The target is an FCP1 homology domain-containing protein from Betaproteobacteria.

Target sequence: MTEIPVLFLDFDGVLHPVGEPALDEHCRLIENPGLFIWRPIPEALLTPYPAVRIIVSSNWRRLFDDATLIRLLGRLGNRFVGVVESYGACRSEEILMDVRRRKIIHWLAIDDHPSVVRAQAEEHRFIAWDSARDLNDEVVRRTLRVTLSAFPGTLAT

Starting minibinder sequence: MIITLDGREVTLEEAFRFLSDYFAENPDEYSPSMLAAVAELIDTGAGTLIVRIDDSEIRFPIR

A model of the two together, with the target as the first chain:
């Protein structure tokens, strides 16, 4: 049984806004300043909590291998410990099944997927991110900080 | 650069058209940001980028 806290982390709508990054006809990226523009937010929030590990819950886990996901996570990449397994269920159920499989005691999930938004009403460790705007950004940040501070050993420096 | 789709050599344009078409057919699973990330990773990485779509695999040799 592990006391190691885990953050289940979504990519689209969490690390960057939901939008339409574009390619030109030659498959070159037309400047896309939005790709991972929000990644510094969790980087900063997690800095006081070095024990927190990351499991990727995003559909990006189906497209890219672990090495690529670690690279895309930037400074969060050293926290990476895996991906949510595919169970053929909705996002929130897949996260819960992975929590059960891994016997994780301390966890939270940051996600904008509709199943996570709905599950938030019954499960406080699901934290719905407002992918369209940062209307609740400060509330979400405070909620994350409170939740992370409650995990055992996260502030034990 | 030699790009392969399931071992068959393809052009960069063919690879991106395949990905774009597949993502458009499966919008609940894939996003345009994933395609942009492939493009960015090709420009900035070293080694081979592997992109998996169901039973298919595209390999981009990254510099």
């Amino acid at each position: 049984m592990t006391e190691i806290p885990v953050l289940f982390l979504d990519f689209d709508g969490v690390l960057h806004p939901v939008g339409e990054p574009a390619l030109d006809e030659h498959c070159r990226l037309i400047e896309n300043p939005g790709l991972f523009i929000w990644r510094p937010i969790p980087e900063a929030l997690l800095t006081p909590y070095p024990a927190v590990r990351i499991i990727v819950s995003s559909n990006w886990r189906r497209l890219f291998d672990d090495a690529t996901l670690i690279r895309l996570l930037g400074r969060l990449g050293n926290r990476f410990v895996g991906v949510v397994e595919s169970y053929g269920a909705c996002r929130s159920e897949e996260i819960l099944m992975d929590v059960r499989r891994r016997k994780i005691i301390h966890w939270l999930a940051i996600d904008d997927h509709p199943s996570v938004v709905r599950a938030q009403a019954e499960e406080h460790r699901f934290i719905a991110w407002d992918s369209a705007r940062d209307l609740n950004d400060e509330v979400v940040r405070r909620t994350l900080r409170v939740t992370l501070s409650a995990f055992p050993g996260t502030l034990a420096t | 650069m030699i790009i392969t789709l399931d071992g068959r050599e393809v052009t960069l344009e063919e690879a991106f058209r395949f990905l774009s078409d597949y993502f458009a057919e499966n919008p609940d699973e894939y996003s345009p940001s994933m395609l942009a990330a492939v493009a960015e990773l090709i420009d900035t990485g070293a080694g081979t980028l592997i992109v998996r779509i169901d039973d298919s695999e595209i390999r981009f040799p990254i510099r």

All structures and binding effects described here are predicted by computation; none has been measured.

The first mutant is A37V+R52M. In the starting binder, A37 lies in the second helix against target W60 and F64, while R52, in a strand, forms a backbone-to-backbone hydrogen bond with target L63. Computed binding goes down sharply. M52 keeps the hydrogen bond and V37 additionally reaches target L35 and L72, but binder L41 loses touch with target F64. The branched valine may crowd the helix against the target, although the two mutations cannot be judged separately. The starting sequence remains the working design.

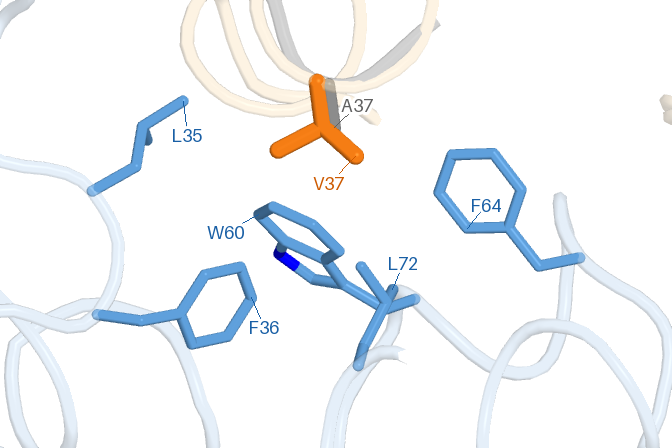
A37V near target L35, F36, W60, F64 and L72, with the old side chain in gray, the new one in orange and target residues in blue. These views use one predicted model apiece and draw its polar contacts as dashes; the discussion ignores those that don't recur across predictions.

D28E lengthens an acidic residue in a binder loop, at a position whose backbone hydrogen-bonds to target N59. The result is a large predicted loss, and the model can no longer place the binder with confidence. Since the charge is unchanged, the shorter aspartate may matter for the shape of the loop.

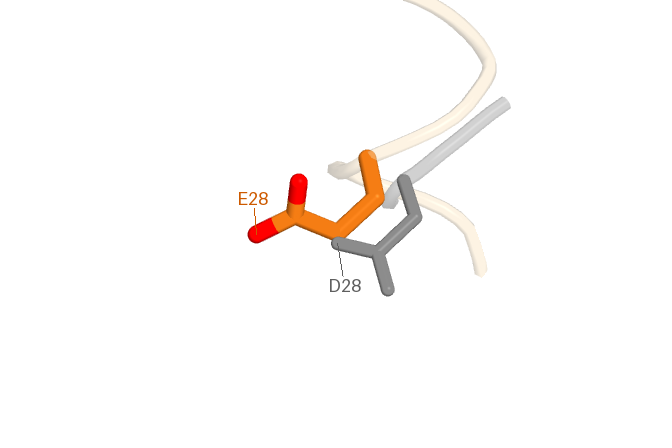
D28E, with no target residue near enough to be drawn.

D43Q removes a negative charge from the second helix, where the aspartate has no consistent contact with the target. By the model, this mutant is more likely to bind, and it becomes the working design. Q43 grazes target R28, and binder A36 gains contact with target L35. A longer, neutral side chain may let the helix settle more closely, though the direct contact is too light to explain much.

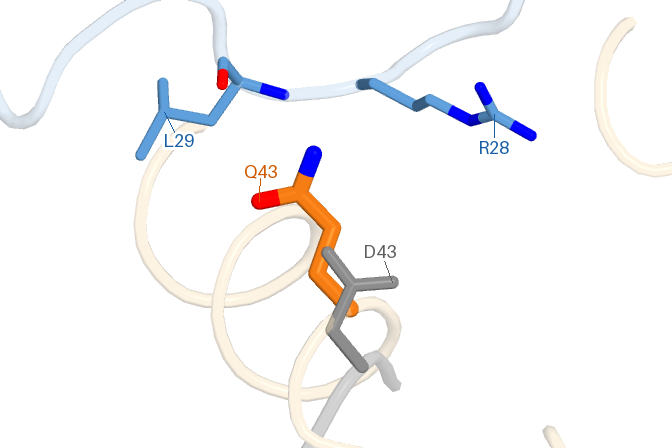
D43Q beside target R28 and L29.

Binder M34, also in the second helix, rests against target N59, W60 and L63, and M34N replaces it with a short polar residue. Computed binding falls steeply, leaving no reliable bound arrangement. Asparagine probably cannot cover the tryptophan and leucine as methionine does, and burying its amide would carry a cost.

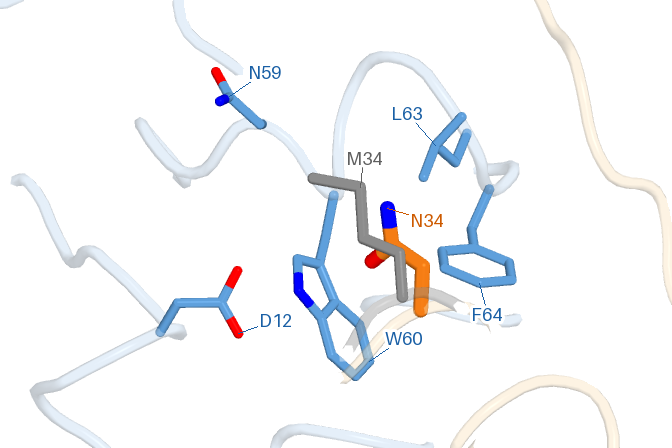
M34N among target D12, N59, W60, L63 and F64.

V51I adds one carbon to a strand residue that sits against target L63. The mutant is much less likely to bind, by the model. Yet I51 touches both L63 and F64 of the target, and binder E29 and M34 pick up target R62 and F64, respectively. These contacts do not account for the loss; the extra bulk may strain an already close fit.

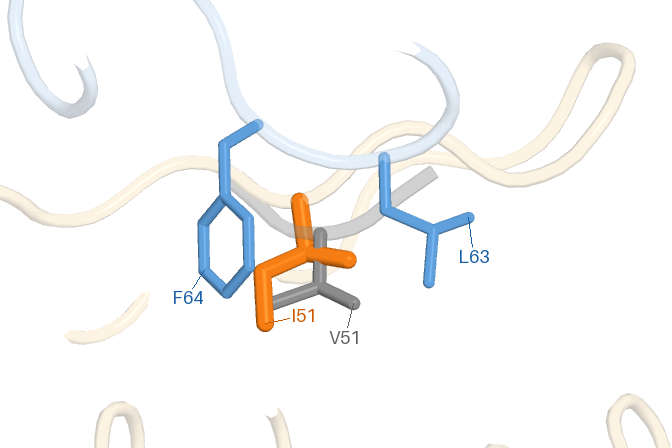
V51I next to target L63 and F64.

The neighbouring binder residue, I50, only skims target L63, F64 and D65, and I50V shortens it by one carbon. Computed binding is essentially unchanged. Valine makes the same marginal contacts, which suggests that the missing methyl group contributes little to the interface. The working design keeps isoleucine.

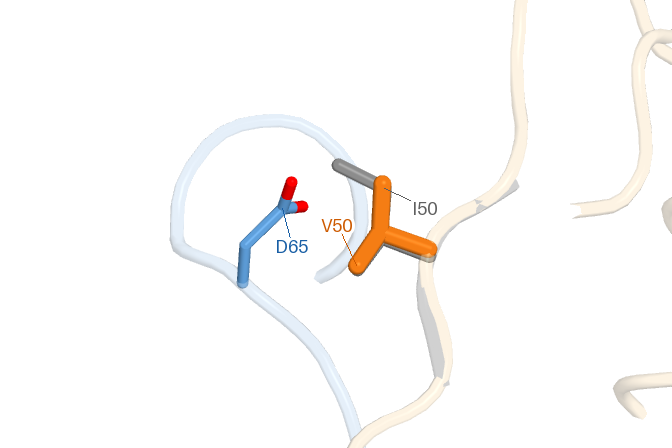
I50V near target D65.

V51M exchanges the valine against target L63 for a longer, unbranched side chain. A large predicted loss follows. M51 still meets L63, but binder L41 comes away from target F64. With isoleucine and methionine both faring poorly, the likely constraint is size: this position seems to have room for valine and little more.

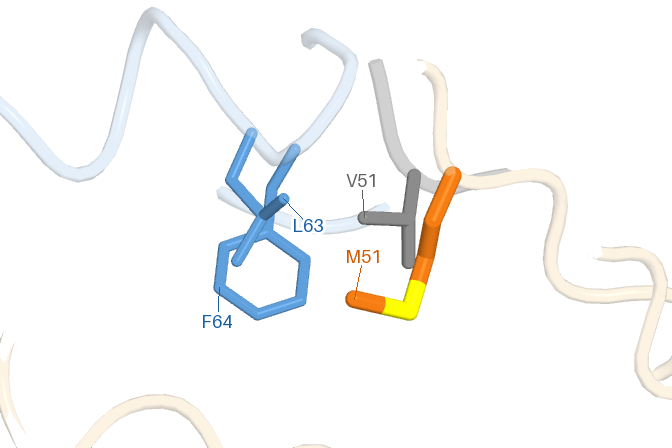
V51M next to target L63 and F64.

In V38W, the largest aromatic side chain replaces a valine of the second helix that leans on target F64. Computed binding drops a long way, and the position of the binder becomes uncertain. An indole ring is probably too large to fit between the helix and the phenylalanine.

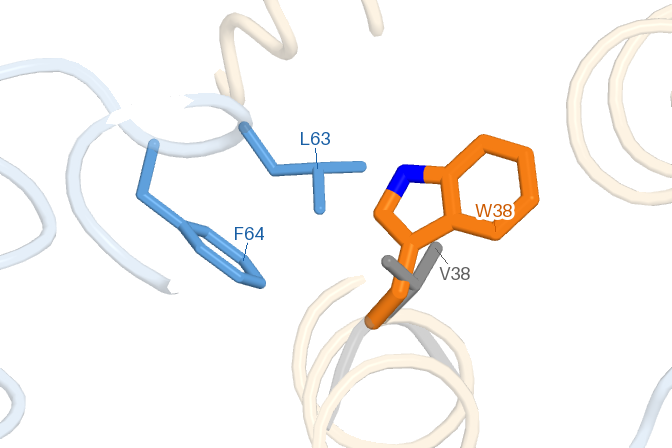
V38W beside target L63 and F64.

Q43M substitutes a nonpolar residue of similar length for the binder glutamine that grazes target R28. By the model, the mutant is less likely to bind. M43 finds no lasting partner, binder L12 loses target C27, and binder A36 loses target P21. Glutamine thus outperforms both aspartate and methionine, perhaps because this edge of the interface suits a long side chain that is polar but uncharged.

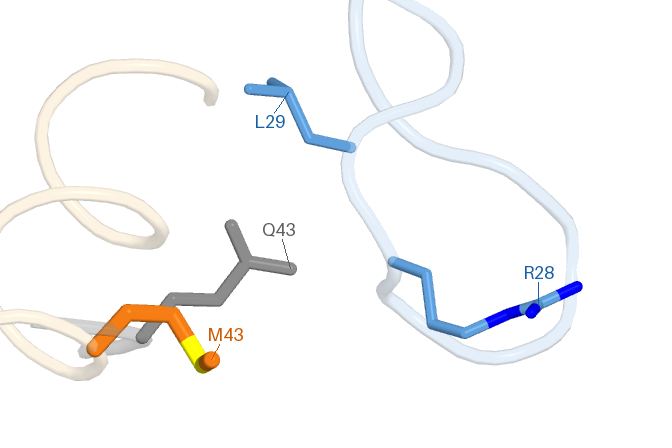
Q43M beside target R28 and L29.

M34F places an aromatic ring where the binder methionine meets target N59, W60 and L63. The predicted loss is large, with no trustworthy placement of the binder. Taken with M34N, this suggests that the site needs a particular shape as well as nonpolar character: methionine can bend around its neighbours in a way that a rigid ring cannot.

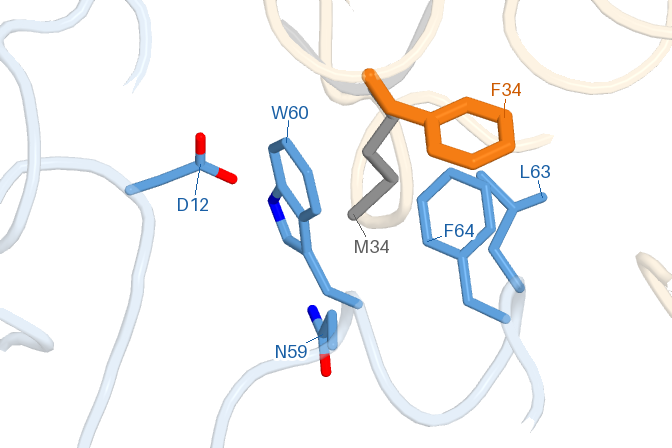
M34F, overlaid on the pose of the earlier design, among target D12, N59, W60, L63 and F64.

A37K introduces a long, positively charged side chain at the binder alanine that rests on target W60. Computed binding goes down heavily, and the model settles on no convincing complex. Lysine would presumably have to fit both its length and its charge into a tight, nonpolar space.

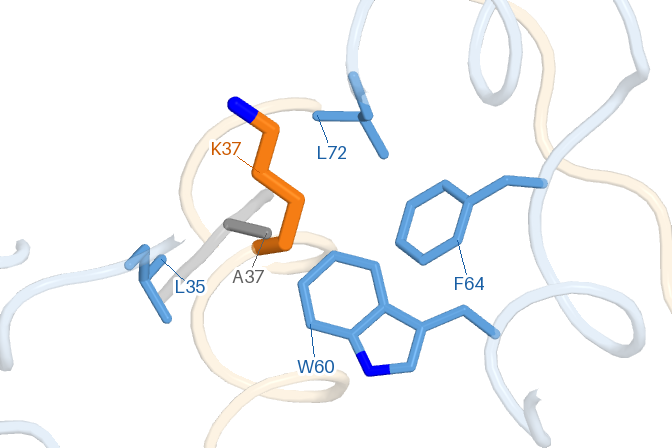
A37K among target L35, W60, F64 and L72.

S20K lies in the binder's first helix, where the serine makes no regular contact with the target. It brings a predicted gain and joins D43Q in the working design. K20 also stays clear of the target, but the second helix adjusts: binder S33 hydrogen-bonds to the backbone of target G19, binder L35 takes over target P21 from binder P32, and binder A39 meets target L29. The benefit therefore appears indirect. Lysine favors a helix more than serine does and offsets some of the binder's negative charge, and either property could contribute.

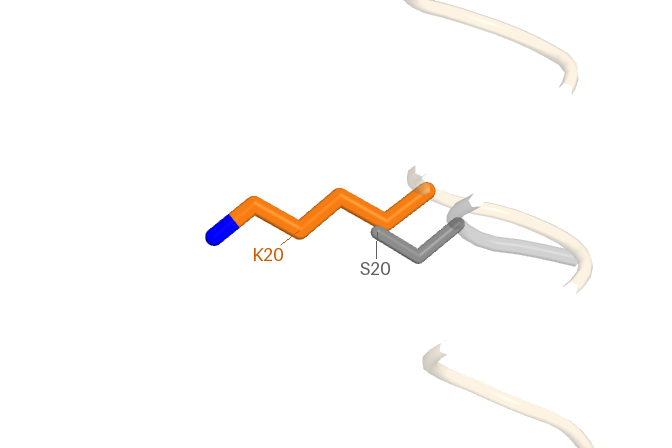
S20K, with no target residue within drawing distance.

S33E+A37Y enlarges two residues a turn apart in the second helix. Binder S33 lies against target H16 and W60 and hydrogen-bonds to the backbone of G19, while binder A37 touches W60. The double mutant is far less likely to bind, by the model. E33 keeps the bond to G19 but trades H16 and W60 for target L35, and brings its negative charge close to target D12. Y37 spreads over target L35, W60 and L72, while binder L35, A36 and L41 each lose a partner. Repulsion and crowding are both plausible, and this mutant alone cannot distinguish them.

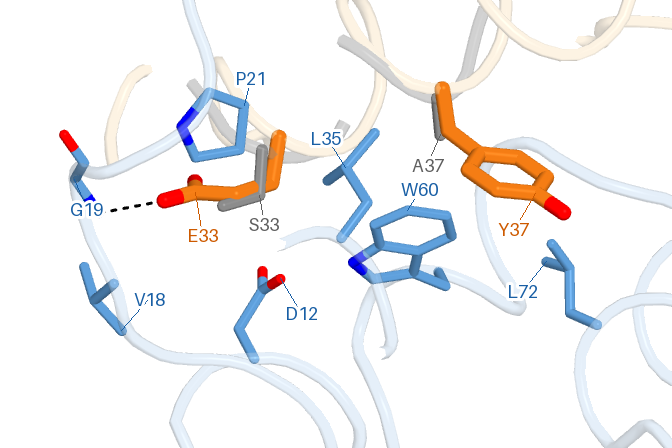
S33E+A37Y with target D12, V18, G19, P21, L35, W60 and L72.

A37Y is next made by itself, again replacing the binder alanine on target W60. Computed binding goes down steeply, so the tyrosine suffices for a large loss, and the separate effect of S33E remains unknown. Y37 touches target L35, W60, F64, T68 and L72, but binder S33 loses its hold on H16, G19 and W60. The ring seems to win its own contacts by levering the start of the helix away. Every larger residue tried at position 37 is consistent with a space that fits only a very small side chain.

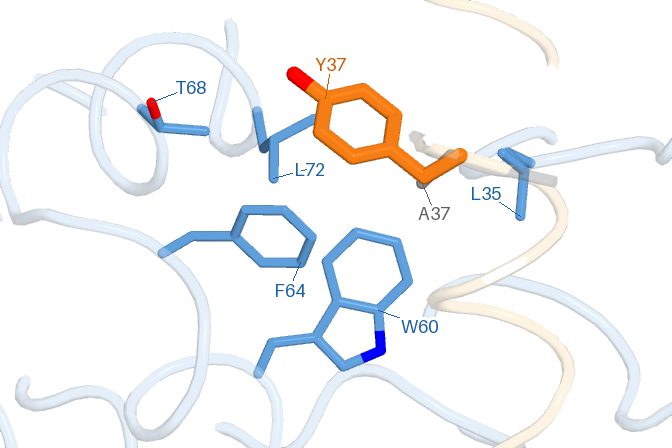
A37Y among target L35, W60, F64, T68 and L72.

G45D puts an acidic side chain on the binder loop after the second helix, where the glycine just brushes target R71. The outcome is a large predicted loss. D45 forms no stable contact, despite the nearby arginine, and binder S33 loses its hydrogen bond to the backbone of target G19. Glycine can adopt backbone angles that are costly for other residues, and the loop may depend on them.

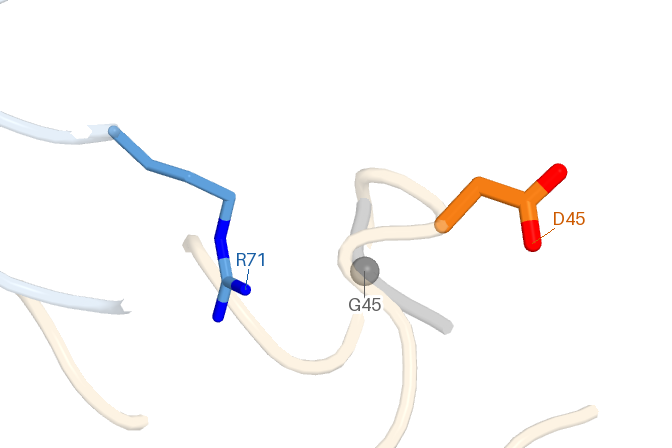
G45D near target R71.

E40Q+I53V neutralizes a glutamate of the second helix that lightly touches target L29, N32 and L35, and shortens a strand isoleucine that lies against target L63. Computed binding goes up, and both mutations enter the working design. Q40 now packs against target L35, whereas V53 only skims L63. Binder S33 gains a backbone-to-backbone hydrogen bond with target G19, and binder Q43 bonds to the backbone of target L29, although binder L35 and A39 lose target L23 and L29, respectively. A neutral amide may sit more easily than a carboxylate beside leucine, and valine may relieve crowding, but neither mutation can be credited alone.

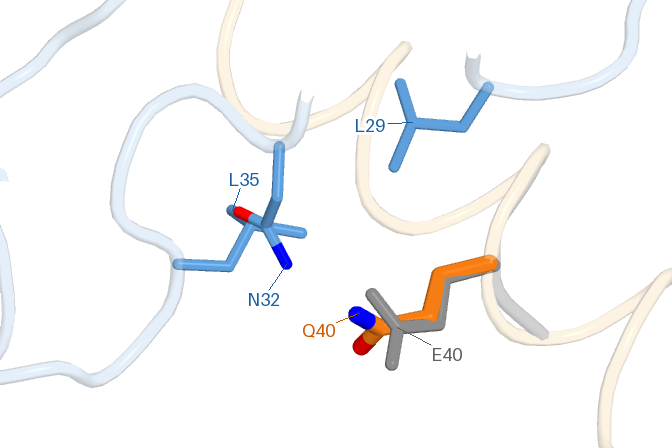
E40Q, one of the two mutations, beside target L29, N32 and L35.

L41R replaces a leucine of the second helix that is in contact with target F64 and L72. This mutant is less likely to bind, by the model. The arginine gives up that packing and carries its positive charge close to target R71. Lost nonpolar contact and repulsion between like charges probably both play a part.

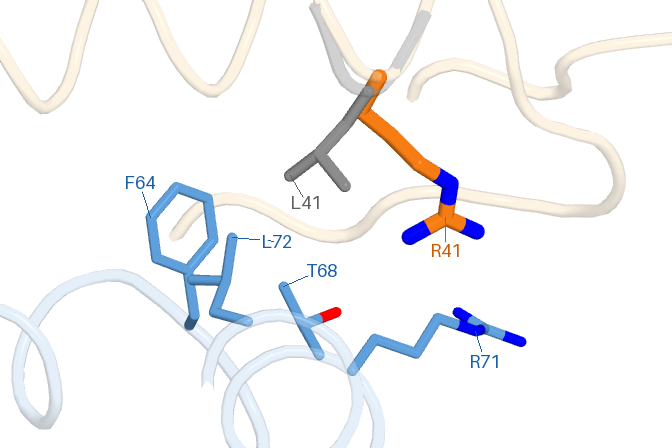
L41R among target F64, T68, R71 and L72.

G45H introduces histidine at the binder's loop glycine, which by now has no consistent target contact. Computed binding goes down. H45 finds no partner either. Binder A39 regains target L29, but binder L12 loses target C27, P32 loses target V18, and S33 loses its backbone-to-backbone bond with target G19. That two quite different side chains both disturb distant contacts supports a structural role for the glycine.

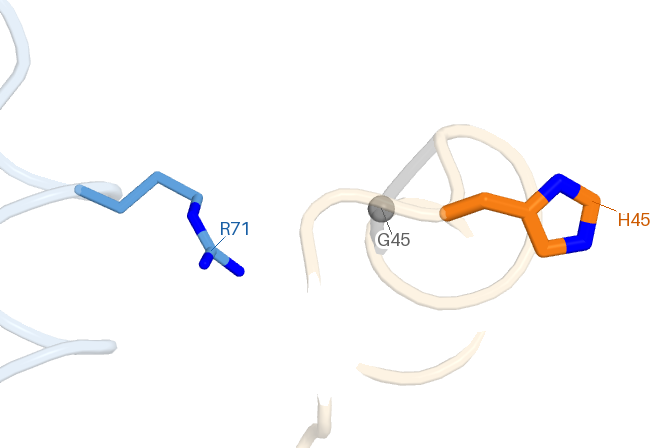
G45H near target R71.

P27S changes a proline that has no regular target contact, in the loop between the binder's helices. The model predicts a loss. S27 likewise stays off the target; binder L35 and L49 gain contact with target L23 and T68, respectively, while binder Q43 loses its hydrogen bond to the backbone of target L29. These shifts offer no clear explanation, though proline may help by stiffening the loop.

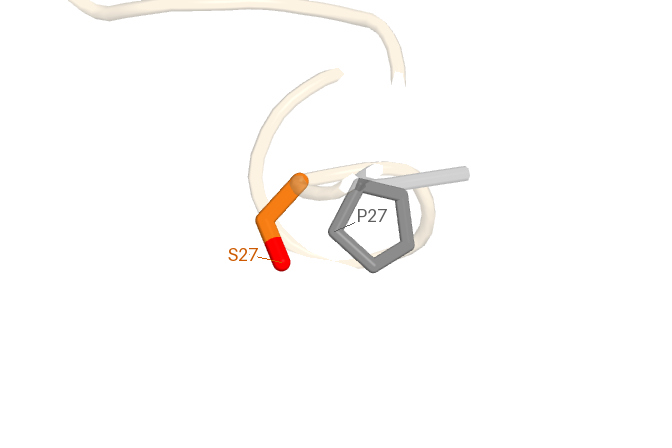
P27S, with no target residue close enough to appear.

The best design overall carries S20K+E40Q+D43Q+I53V. Its computed binding is far above that of the starting binder, and its interface is modelled with confidence.

Final sequence: MIITLDGREVTLEEAFRFLKDYFAENPDEYSPSMLAAVAQLIQTGAGTLIVRVDDSEIRFPIR

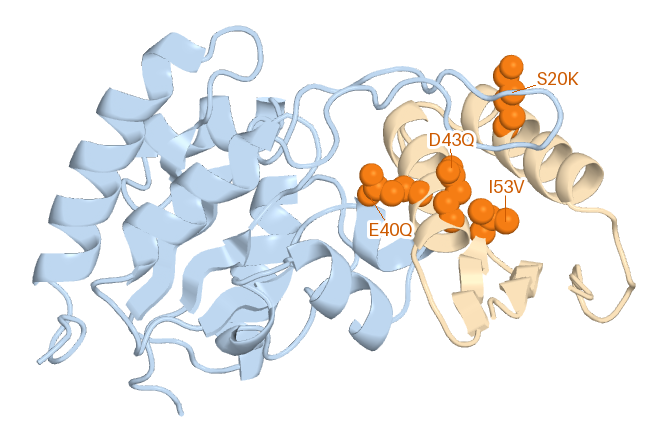
The final complex, with the target in pale blue, the binder in pale orange and side chains that differ from the start as orange spheres.

The predictions favor a binder that covers the target's nonpolar patch of W60, L63, F64 and L72 with closely fitted side chains. In the second helix, this means a flexible methionine at 34, alanine at 37, a compact valine at 38 and leucine at 41. The strand contributes L49, a valine at 51 and a backbone hydrogen bond from position 52 to target L63, a residue that binder F23 and Y30 also cover. Along the target's loops, binder L12 and F16 meet C27, and P32, L35 and A36 provide further nonpolar packing.

Around this core, the model favors uncharged polar side chains. Binder S31 hydrogen-bonds to target D12, the small S33 fits against target H16, G19 and W60, and glutamines at 40 and 43 meet target L35 and R28–L29, although the evidence for Q40 is shared with V53. The backbone of binder E29 adds a hydrogen bond to target N59. Lysine at 20 appears to help without touching the target, and the loop residues P27, D28 and G45 are best retained.

The predictions argue against added bulk at binder positions 37, 38 and 51, even where it creates new contacts, and against a short polar or rigid aromatic residue at 34. They also disfavor a positive charge at 41, near target R71, and, less certainly, a negative charge at 33, near target D12.